The target was ketosteroid isomerase from Cellvibrionales.

Target sequence: MSISVLENAKPHPARTASMKSIQAVESKDRESWLSMWHPDGIIEDPVGVSPLNPEGDGHQGIEKITAFYDNVIANSNTHFHIRESFACGNECANVGTITGKTEDGSVTRCELVMVYKVDDDGKVLSLRAFWEFDELINDIF

Starting binder sequence: VSDETREERKRRRIRVGMAILKMLMNLAISALEDAVEHGGPALRRARRQLGFVDQMAEKILRAAEE

Backbone model:
Amino acid sequence: MSISVLENAKPHPARTASMKSIQAVESKDRESWLSMWHPDGIIEDPVGVSPLNPEGDGHQGIEKITAFYDNVIANSNTHFHIRESFACGNECANVGTITGKTEDGSVTRCELVMVYKVDDDGKVLSLRAFWEFDELINDIF
Amino acid sequence: VSDETREERKRRRIRVGMAILKMLMNLAISALEDAVEHGGPALRRARRQLGFVDQMAEKILRAAEE
């Protein structure tokens, strides 16, 4: 499994949430993925102003988080390869690679850091994903 | 990738570019729906989103011409 680093690491609520998120994304399990979120959660993926986040203010709340899944995640063929994981406080930072495949086998590759933050019940309050949209585009074109 | 032919690279660029364009278009549609409900500031977001759609389309056109 490309997430064995997470499975073998010391258990931690934020690390567990990140594992469940990755598994739900890879299996296209919309209901499981959406159920993880605190209703006031926020997605910043990538962090800052970008074509996925034109105002730089993130995708705030369950309505916008649902739209992010439906517009970005649902039509992707995304796989995660996590090589480092660091759990601190109520957060977990994962370092790794996301690969995306089109139906005909074309592949994209993106290096990133993902930080998950959870509440006391293990619901995700925040996902902050650090990657450079322009560099992804430059690698393609 | 060094083993990729010129035509294979062109096809890959177009395919991946089109996948990204479709995603950005869906985000633009969502932004426009939000702008219909909320007005002004949401309209600025929708305009920016359409700008990114246009930029991606231009990159795909250039790749198709190479």
């Amino acid at each position: 499994m490309s997430i064995s680093v997470l499975e073998n690491a010391k258990p931690h609520p934020a690390r567990t949430a990140s594992m469940k998120s990755i598994q739900a994304v890879e299996s296209k399990d919309r209901e499981s993925w959406l159920s993880m979120w605190h209703p006031d959660g926020i997605i910043e993926d990538p962090v800052g102003v970008s074509p996925l986040n034109p105002e730089g203010d993130g995708h705030q709340g369950i309505e916008k988080i649902t739209a992010f899944y439906d517009n970005v995640i649902a039509n992707s063929n995304t796989h995660f390869h996590i090589r480092e994981s660091f759990a601190c406080g109520n957060e977990c930072a994962n370092v790794g690679t996301i690969t995306g495949k089109t139906e005909d086998g074309s592949v994209t590759r993106c290096e990133l850091v993902m930080v998950y933050k959870v509440d006391d019940d293990g619901k995700v309050l925040s996902l902050r994903a650090f990657w450079e949209f322009d560099e992804l585009i430059n690698d393609i074109f | 990738v060094s083993d990729e032919t010129r035509e294979e690279r062109k096809r890959r660029r177009i395919r991946v570019g089109m996948a990204i364009l479709k995603m950005l278009m869906n985000l633009a549609i969502s932004a426009l729906e939000d702008a219909v409900e909320h007005g002004g500031p949401a309209l600025r977001r929708a305009r920016r989103q359409l700008g990114f759609v246009d930029q991606m389309a231009e990159k795909i056109l250039r790749a198709a011409e190479e």

All structures and outcomes described here were predicted by computation, and none was measured in an experiment.

## Variant 1: positions 1 and 52

With p.Val1Pro + p.Phe52Tyr, the binder was predicted to rank above the starting design. Binder position 1, in the N-terminal loop, made no steady target contact as either residue. In binder helix 2, Tyr52 lay against target loop residues Ser50, Pro51 and Pro54, just as Phe52 had. Aromatic rings pack well against prolines, and tyrosine kept the ring while adding a hydroxyl. The unchanged contacts did not explain the gain, and neither substitution could be credited alone. Both were carried forward, making this variant the current lead.

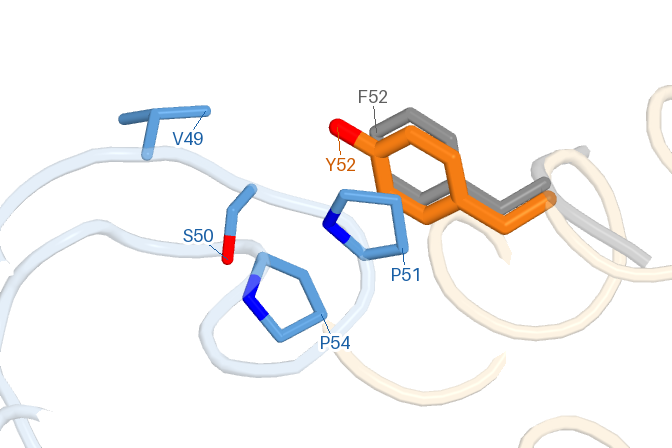
The p.Phe52Tyr substitution beside target Ser50, Pro51 and Pro54, with the old side chain gray, the new one orange and target residues blue. These views use one predicted model apiece and draw its polar contacts as dashes; the text counts only contacts that most of the models share.

## Variant 2: positions 23, 27 and 60

The combination p.Met23Glu + p.Leu27Lys + p.Ile60Glu left the binder with far weaker predicted binding than the current lead. In binder helix 1, Met23 and Leu27 had covered target Leu52 and Val72, with Leu27 also touching Asn71. Ile60, in helix 2, had only grazed target Phe141. The variant could not be placed reliably on the target. Burying charges against hydrophobic residues is costly, a plausible reason for discarding this set in the predictions.

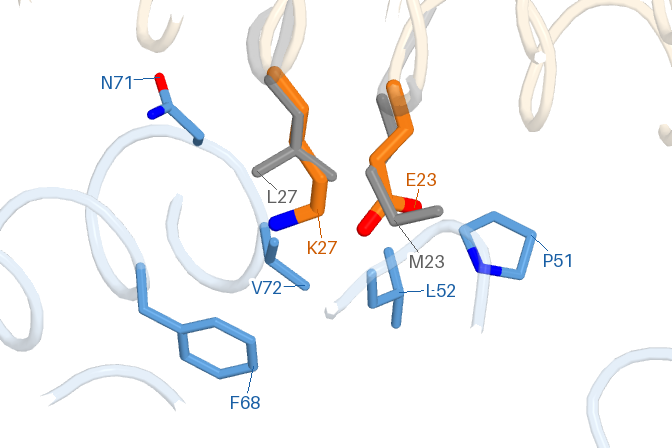
The p.Met23Glu and p.Leu27Lys substitutions, overlaid on the earlier design's pose, near target Leu52, Asn71 and Val72.

## Variant 3: position 48

For p.Arg48Gln, the computed verdict was inconsequential, and the current lead stayed. Binder Arg48, in helix 2, had packed against target Pro54 and Glu55, hydrogen-bonded to the Pro54 backbone and formed a salt bridge with Glu55. The shorter, neutral glutamine kept only the Pro54 packing. The salt bridge therefore seemed dispensable, perhaps because water competes well for charges at a protein surface.

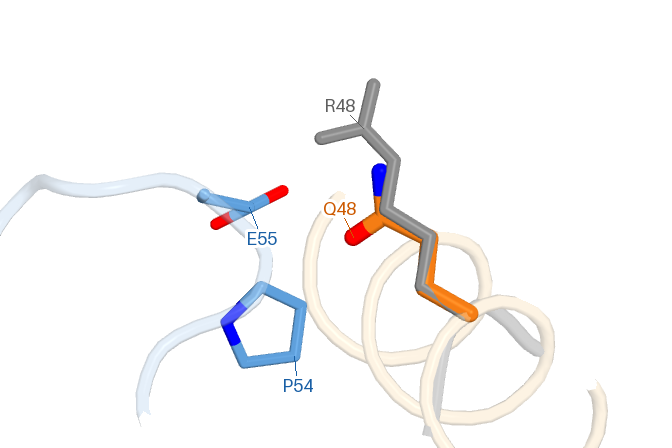
The p.Arg48Gln substitution beside target Pro54 and Glu55.

## Variant 4: positions 27 and 34

With p.Leu27Arg + p.Asp34Ser, the binder was predicted to rank far below the current lead, and no dependable binding pose emerged. Binder Asp34, in helix 1, had merely brushed target Lys64, whereas Leu27 had rested on target Leu52, Asn71 and Val72. A long, charged arginine on that largely nonpolar patch was the likelier culprit, although it was not tested alone.

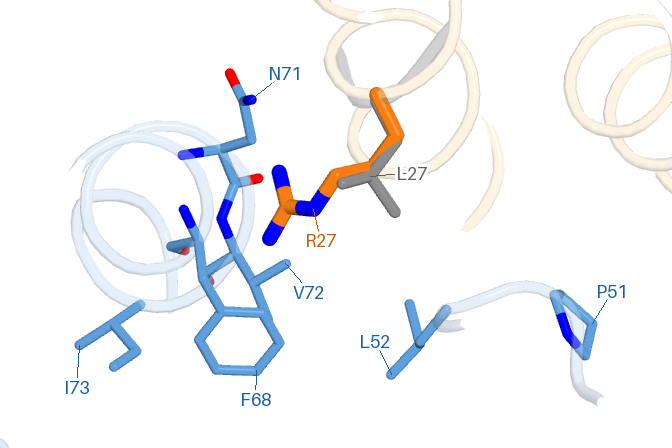
The p.Leu27Arg substitution, overlaid on the earlier design's pose, near target Leu52, Asn71 and Val72.

## Variant 5: position 16

The substitution p.Val16Gln was expected to leave the binder holding the target more tightly than the current lead. Binder Val16, in helix 1, had packed against target Thr108 and Ile140. Gln16 kept both contacts and added a hydrogen bond to Ser106, on a target strand, while binder Ile20 gained packing against target Phe133. Glutamine appeared to suit this mixed surface because its methylene groups could pack while its amide reached a polar partner. This variant became the current lead.

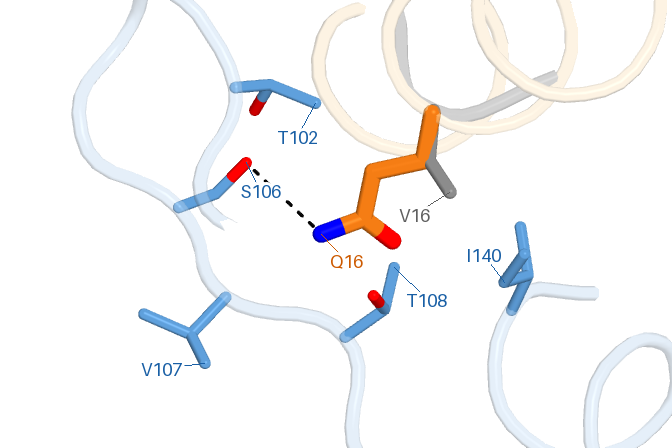
The p.Val16Gln substitution near target Ser106, Thr108 and Ile140.

## Variant 6: position 63

The p.Ala63Val variant was computed to be about even with the current lead and was not kept. Near the end of binder helix 2, valine touched target Phe141 as alanine had. Binder Ile60 gained contact with the same ring, but binder Arg13 lost its hydrogen bond to the target Ile140 backbone. These small changes may have canceled out.

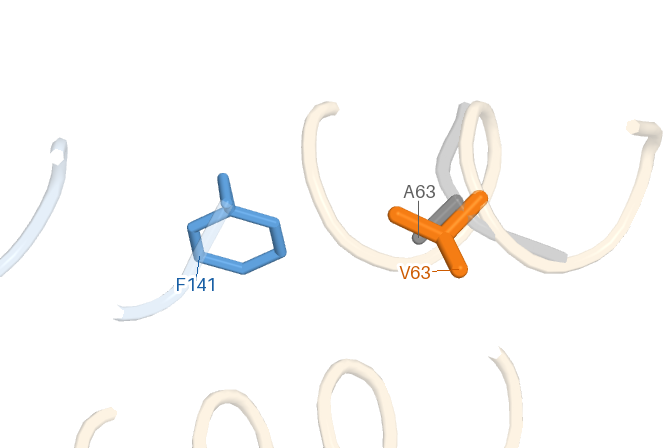
The p.Ala63Val substitution beside target Phe141.

## Variant 7: positions 13, 15 and 17

With p.Arg13Phe + p.Arg15Tyr + p.Gly17Leu, all in helix 1, the binder fell far below the current lead in the predictions, and its position on the target became uncertain. Binder Arg13 had hydrogen-bonded to the backbone of target Ile140 and Phe141 and packed against Phe141. Arg15 had rested on target Asp104, and Gly17 had lain at the fringe of target Ile140 and Phe141. Phenylalanine could not supply arginine's hydrogen bonds, and leucine may have crowded the space left by glycine, but these effects could not be separated.

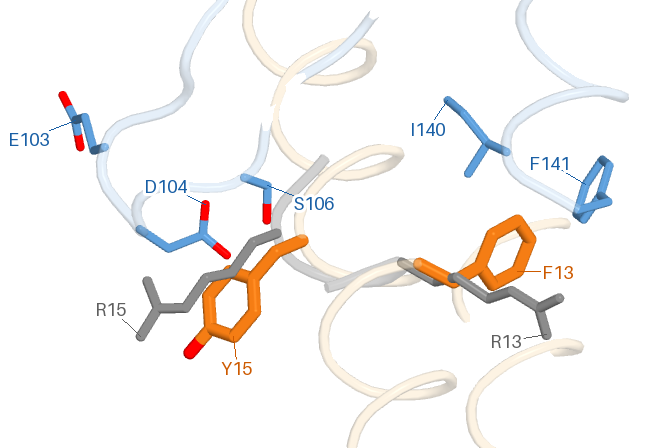
The p.Arg13Phe and p.Arg15Tyr substitutions near target Asp104, Ile140 and Phe141.

## Variant 8: positions 2, 45 and 48

The combination p.Ser2Pro + p.Arg45Thr + p.Arg48Lys gave tighter predicted binding than the current lead. Binder loop position 2 had no lasting target contact before or after. In helix 2, Arg45 had touched target Glu55 but sat near the like charge of target Lys64. Thr45 packed against target Pro54 and Glu55 and hydrogen-bonded to Glu55. Lys48 retained arginine's packing and salt bridge, though not its hydrogen bond to the Pro54 backbone. Elsewhere, binder Asn26 gained a hydrogen bond to the target Asn71 backbone.

Relief of charge repulsion and the new hydrogen bonds may have helped, but no substitution was isolated. All three were carried forward as the current lead.

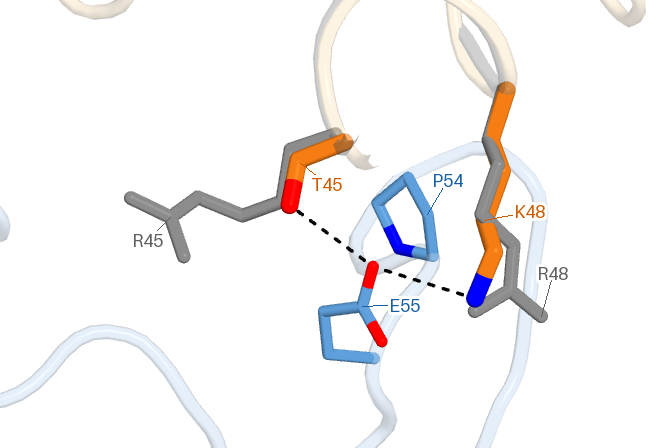
The p.Arg45Thr and p.Arg48Lys substitutions beside target Pro54 and Glu55.

## Variant 9: positions 16 and 27

For p.Gln16Tyr + p.Leu27Phe, the computed verdict was strongly detrimental relative to the current lead. Binder Tyr16 extended its packing to target Thr102, Ser106 and Val107, and exchanged glutamine's hydrogen bond for bonds to the Ser106 and Val107 backbone. Phe27 kept leucine's partners and added target His59. The only packing lost was between binder Ile20 and target Phe133. The bulky rings may have disturbed the seating of helix 1, and touching more residues did not mean a better design.

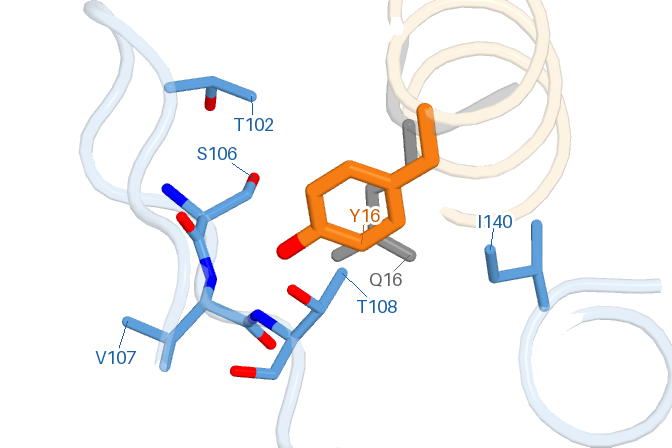
The p.Gln16Tyr substitution near target Thr102, Ser106, Val107, Thr108 and Ile140.

## Variant 10: positions 15, 20 and 27

With p.Arg15Lys + p.Ile20Val + p.Leu27Tyr, the binder was modelled as far inferior to the current lead. Binder Lys15 still touched target Asp104, and Val20, also in helix 1, added target Leu136 to isoleucine's partners, Phe133 and Ile137. Tyr27 gave up target Asn71, reached Phe68 and hydrogen-bonded to the Asp45 backbone.

Binder Gln16 and Leu24 gained contacts, but Met23 left target Val72, Arg12 left target Ser106, and Thr45 lost its hydrogen bond to target Glu55. This widespread rearrangement suggested that the tyrosine, the largest change of the three, fitted poorly.

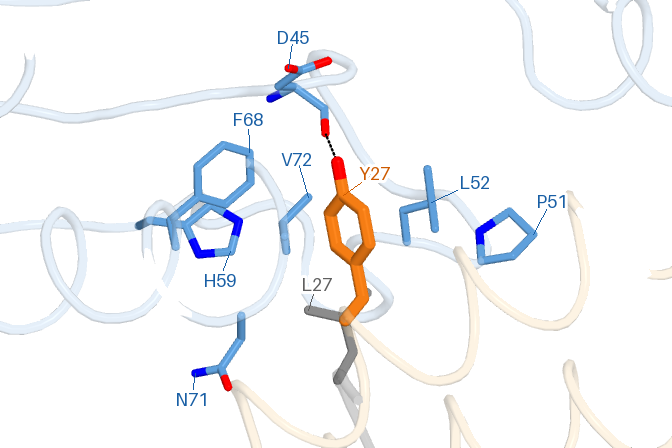
The p.Leu27Tyr substitution near target Asp45, Leu52, Phe68, Asn71 and Val72.

## Variant 11: positions 17, 26 and 52

The combination p.Gly17Tyr + p.Asn26Thr + p.Tyr52Met was expected to bind far less tightly than the current lead, and it yielded no trustworthy pose. It put a large ring at binder position 17, close to target Ile140 and Phe141. It also removed the binder Asn26 amide that had bonded to the target Asn71 backbone, and the ring that had lain against target Ser50, Pro51 and Pro54. Any of these changes could have been responsible.

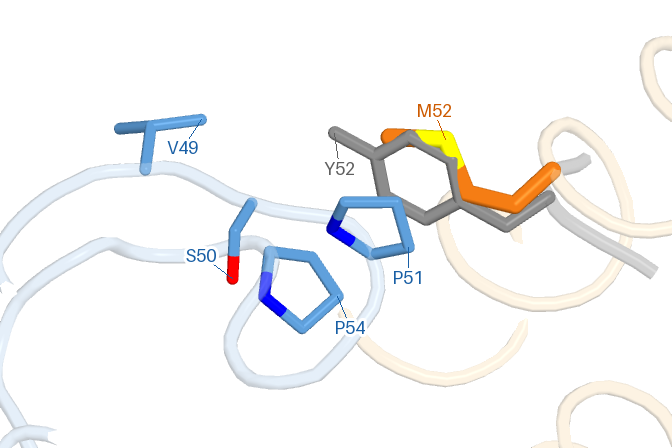
The p.Tyr52Met substitution near target Ser50, Pro51 and Pro54.

## Variant 12: position 16

The computed verdict on p.Gln16Asn was a large step down from the current lead. Binder Asn16 retained only target Ile140, losing the Ser106 hydrogen bond and the Thr108 packing. Binder Ile20 moved from target Phe133 and Ile137 to Ile140, and Arg13 lost its bond to the Ile140 backbone. Asparagine carries the same amide on a chain one carbon shorter, so reach probably mattered, and its weaker helix propensity may have added to the cost.

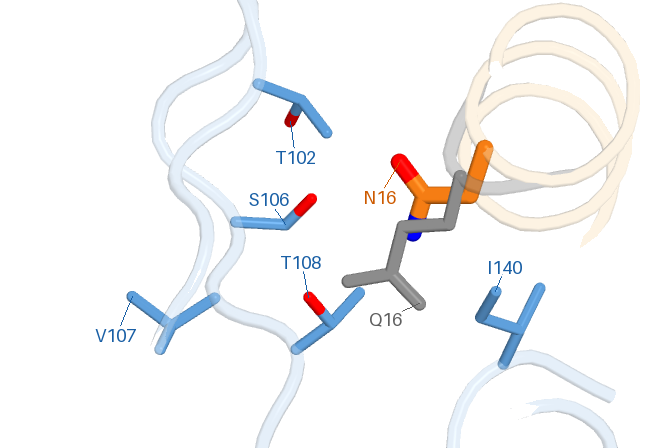
The p.Gln16Asn substitution near target Ser106, Thr108 and Ile140.

## Variant 13: position 13

With p.Arg13Leu, the binder was predicted to rank below the current lead. Binder Leu13 packed against target Ile140, but arginine's Phe141 contact and both backbone hydrogen bonds were gone. Although the target side chains here were hydrophobic, their backbone offered acceptors that a long hydrogen-bond donor apparently served better.

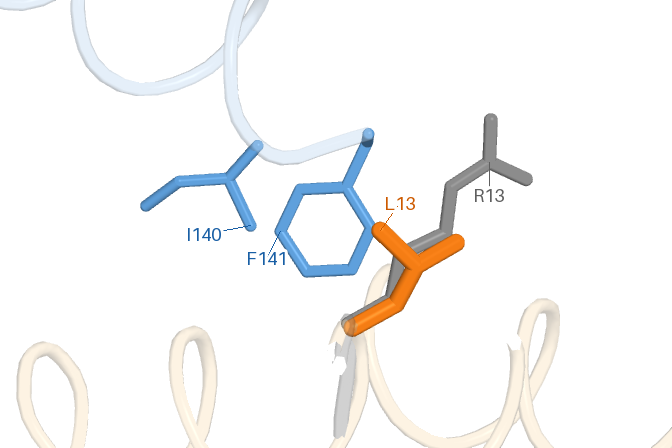
The p.Arg13Leu substitution beside target Ile140 and Phe141.

## Variant 14: positions 12 and 27

The pair p.Arg12Ala + p.Leu27Gln left predicted binding far weaker than in the current lead. In binder helix 1, Ala12 scarcely reached target Ser106, where arginine had packed. Gln27 kept leucine's partners and added a hydrogen bond to the target Leu52 backbone. Binder Arg13 gained packing on target Ile140 but lost its bond to Phe141, while binder Asn26 lost its bond to target Asn71 and Ile20 left target Phe133. Burying a polar amide, shortening residue 12, or both may have loosened the helix.

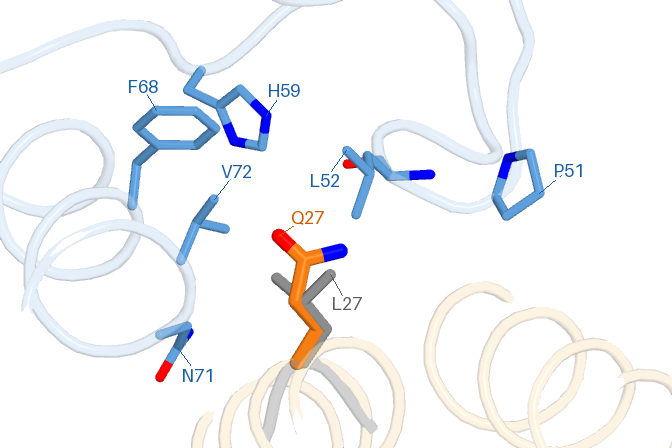
The p.Leu27Gln substitution near target Leu52, Asn71 and Val72.

## Variant 15: position 12

For p.Arg12Ile, the computed verdict was detrimental, so the current lead remained. Binder Ile12 still packed against target Ser106, yet binder Arg13 lost both backbone hydrogen bonds and Asn26 lost its bond to target Asn71. The branched side chain may have shifted helix 1 enough to affect contacts several turns away.

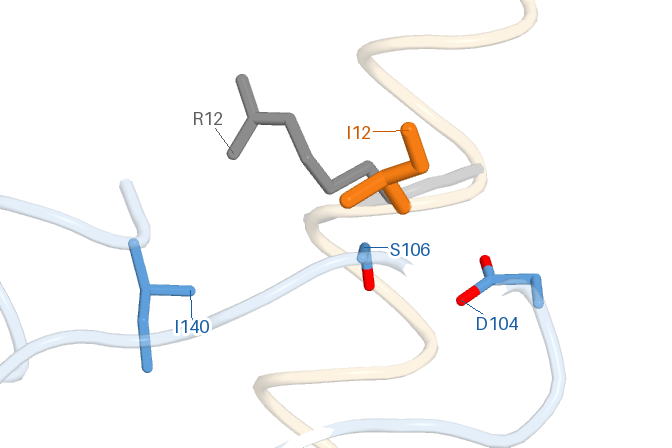
The p.Arg12Ile substitution near target Asp104, Ser106 and Ile140.

## Variant 16: positions 15 and 20

With p.Arg15Pro + p.Ile20Val, the binder was predicted to rank alongside the current lead, and the pair was not adopted. Binder Pro15 still touched target Asp104, and Val20 kept target Phe133 and Ile137. Binder Arg13 lost its backbone hydrogen bonds, but Arg9 formed new ones to the backbone of target Asn138, Asp139 and Phe141. This exchange may explain why a proline, usually disruptive within a helix, was tolerated. The tolerance of Val20 also pointed toward Tyr27 as the problem in variant 10.

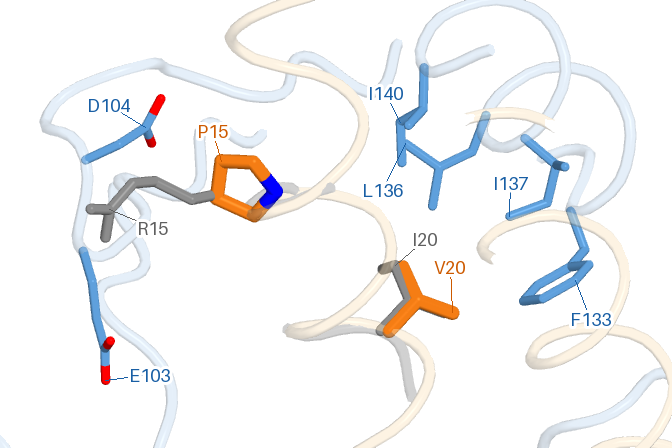
The p.Arg15Pro and p.Ile20Val substitutions near target Asp104, Phe133 and Ile137.

## What the predictions favored

The best design overall was variant 8, carrying p.Val1Pro + p.Ser2Pro + p.Val16Gln + p.Arg45Thr + p.Arg48Lys + p.Phe52Tyr. It was predicted to rank far above the starting design, with a confidently modelled interface.

Final binder sequence: PPDETREERKRRRIRQGMAILKMLMNLAISALEDAVEHGGPALRTARKQLGYVDQMAEKILRAAEE

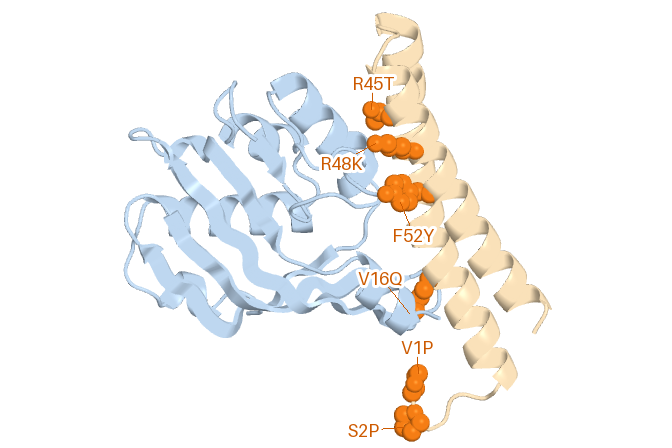
The final complex, with the target pale blue, the binder pale orange and side chains that differ from the start shown as orange spheres.

On binder helix 1, the predictions favored arginine at position 12 beside target Ser106, arginine at 13 for the backbone of target Ile140 and Phe141, and glutamine at 16, long enough to bond with Ser106. Aliphatic residues suited position 20, against target Phe133 and Ile137, and Met23 and Leu27 covered target Leu52 and Val72. Binder Asn26 and Ser30 supplied hydrogen bonds to target Asn71.

On helix 2, the best design placed an aromatic ring at 52 against target Pro51 and Pro54, and a small polar threonine at 45 beside target Glu55. Binder Met56 and Lys59 packed against target Ile137 and Phe141. Positions 15, 48 and 63 appeared more forgiving.

The predictions argued against asparagine at binder position 16 and against aliphatic replacements for Arg12 or Arg13. Every variant with a charged, polar or aromatic residue at 27, or a bulky one at 17, also fared far worse, though always in company with other substitutions. Overall, they favored side chains matched to each site in size and polarity over those that simply touched more of the target.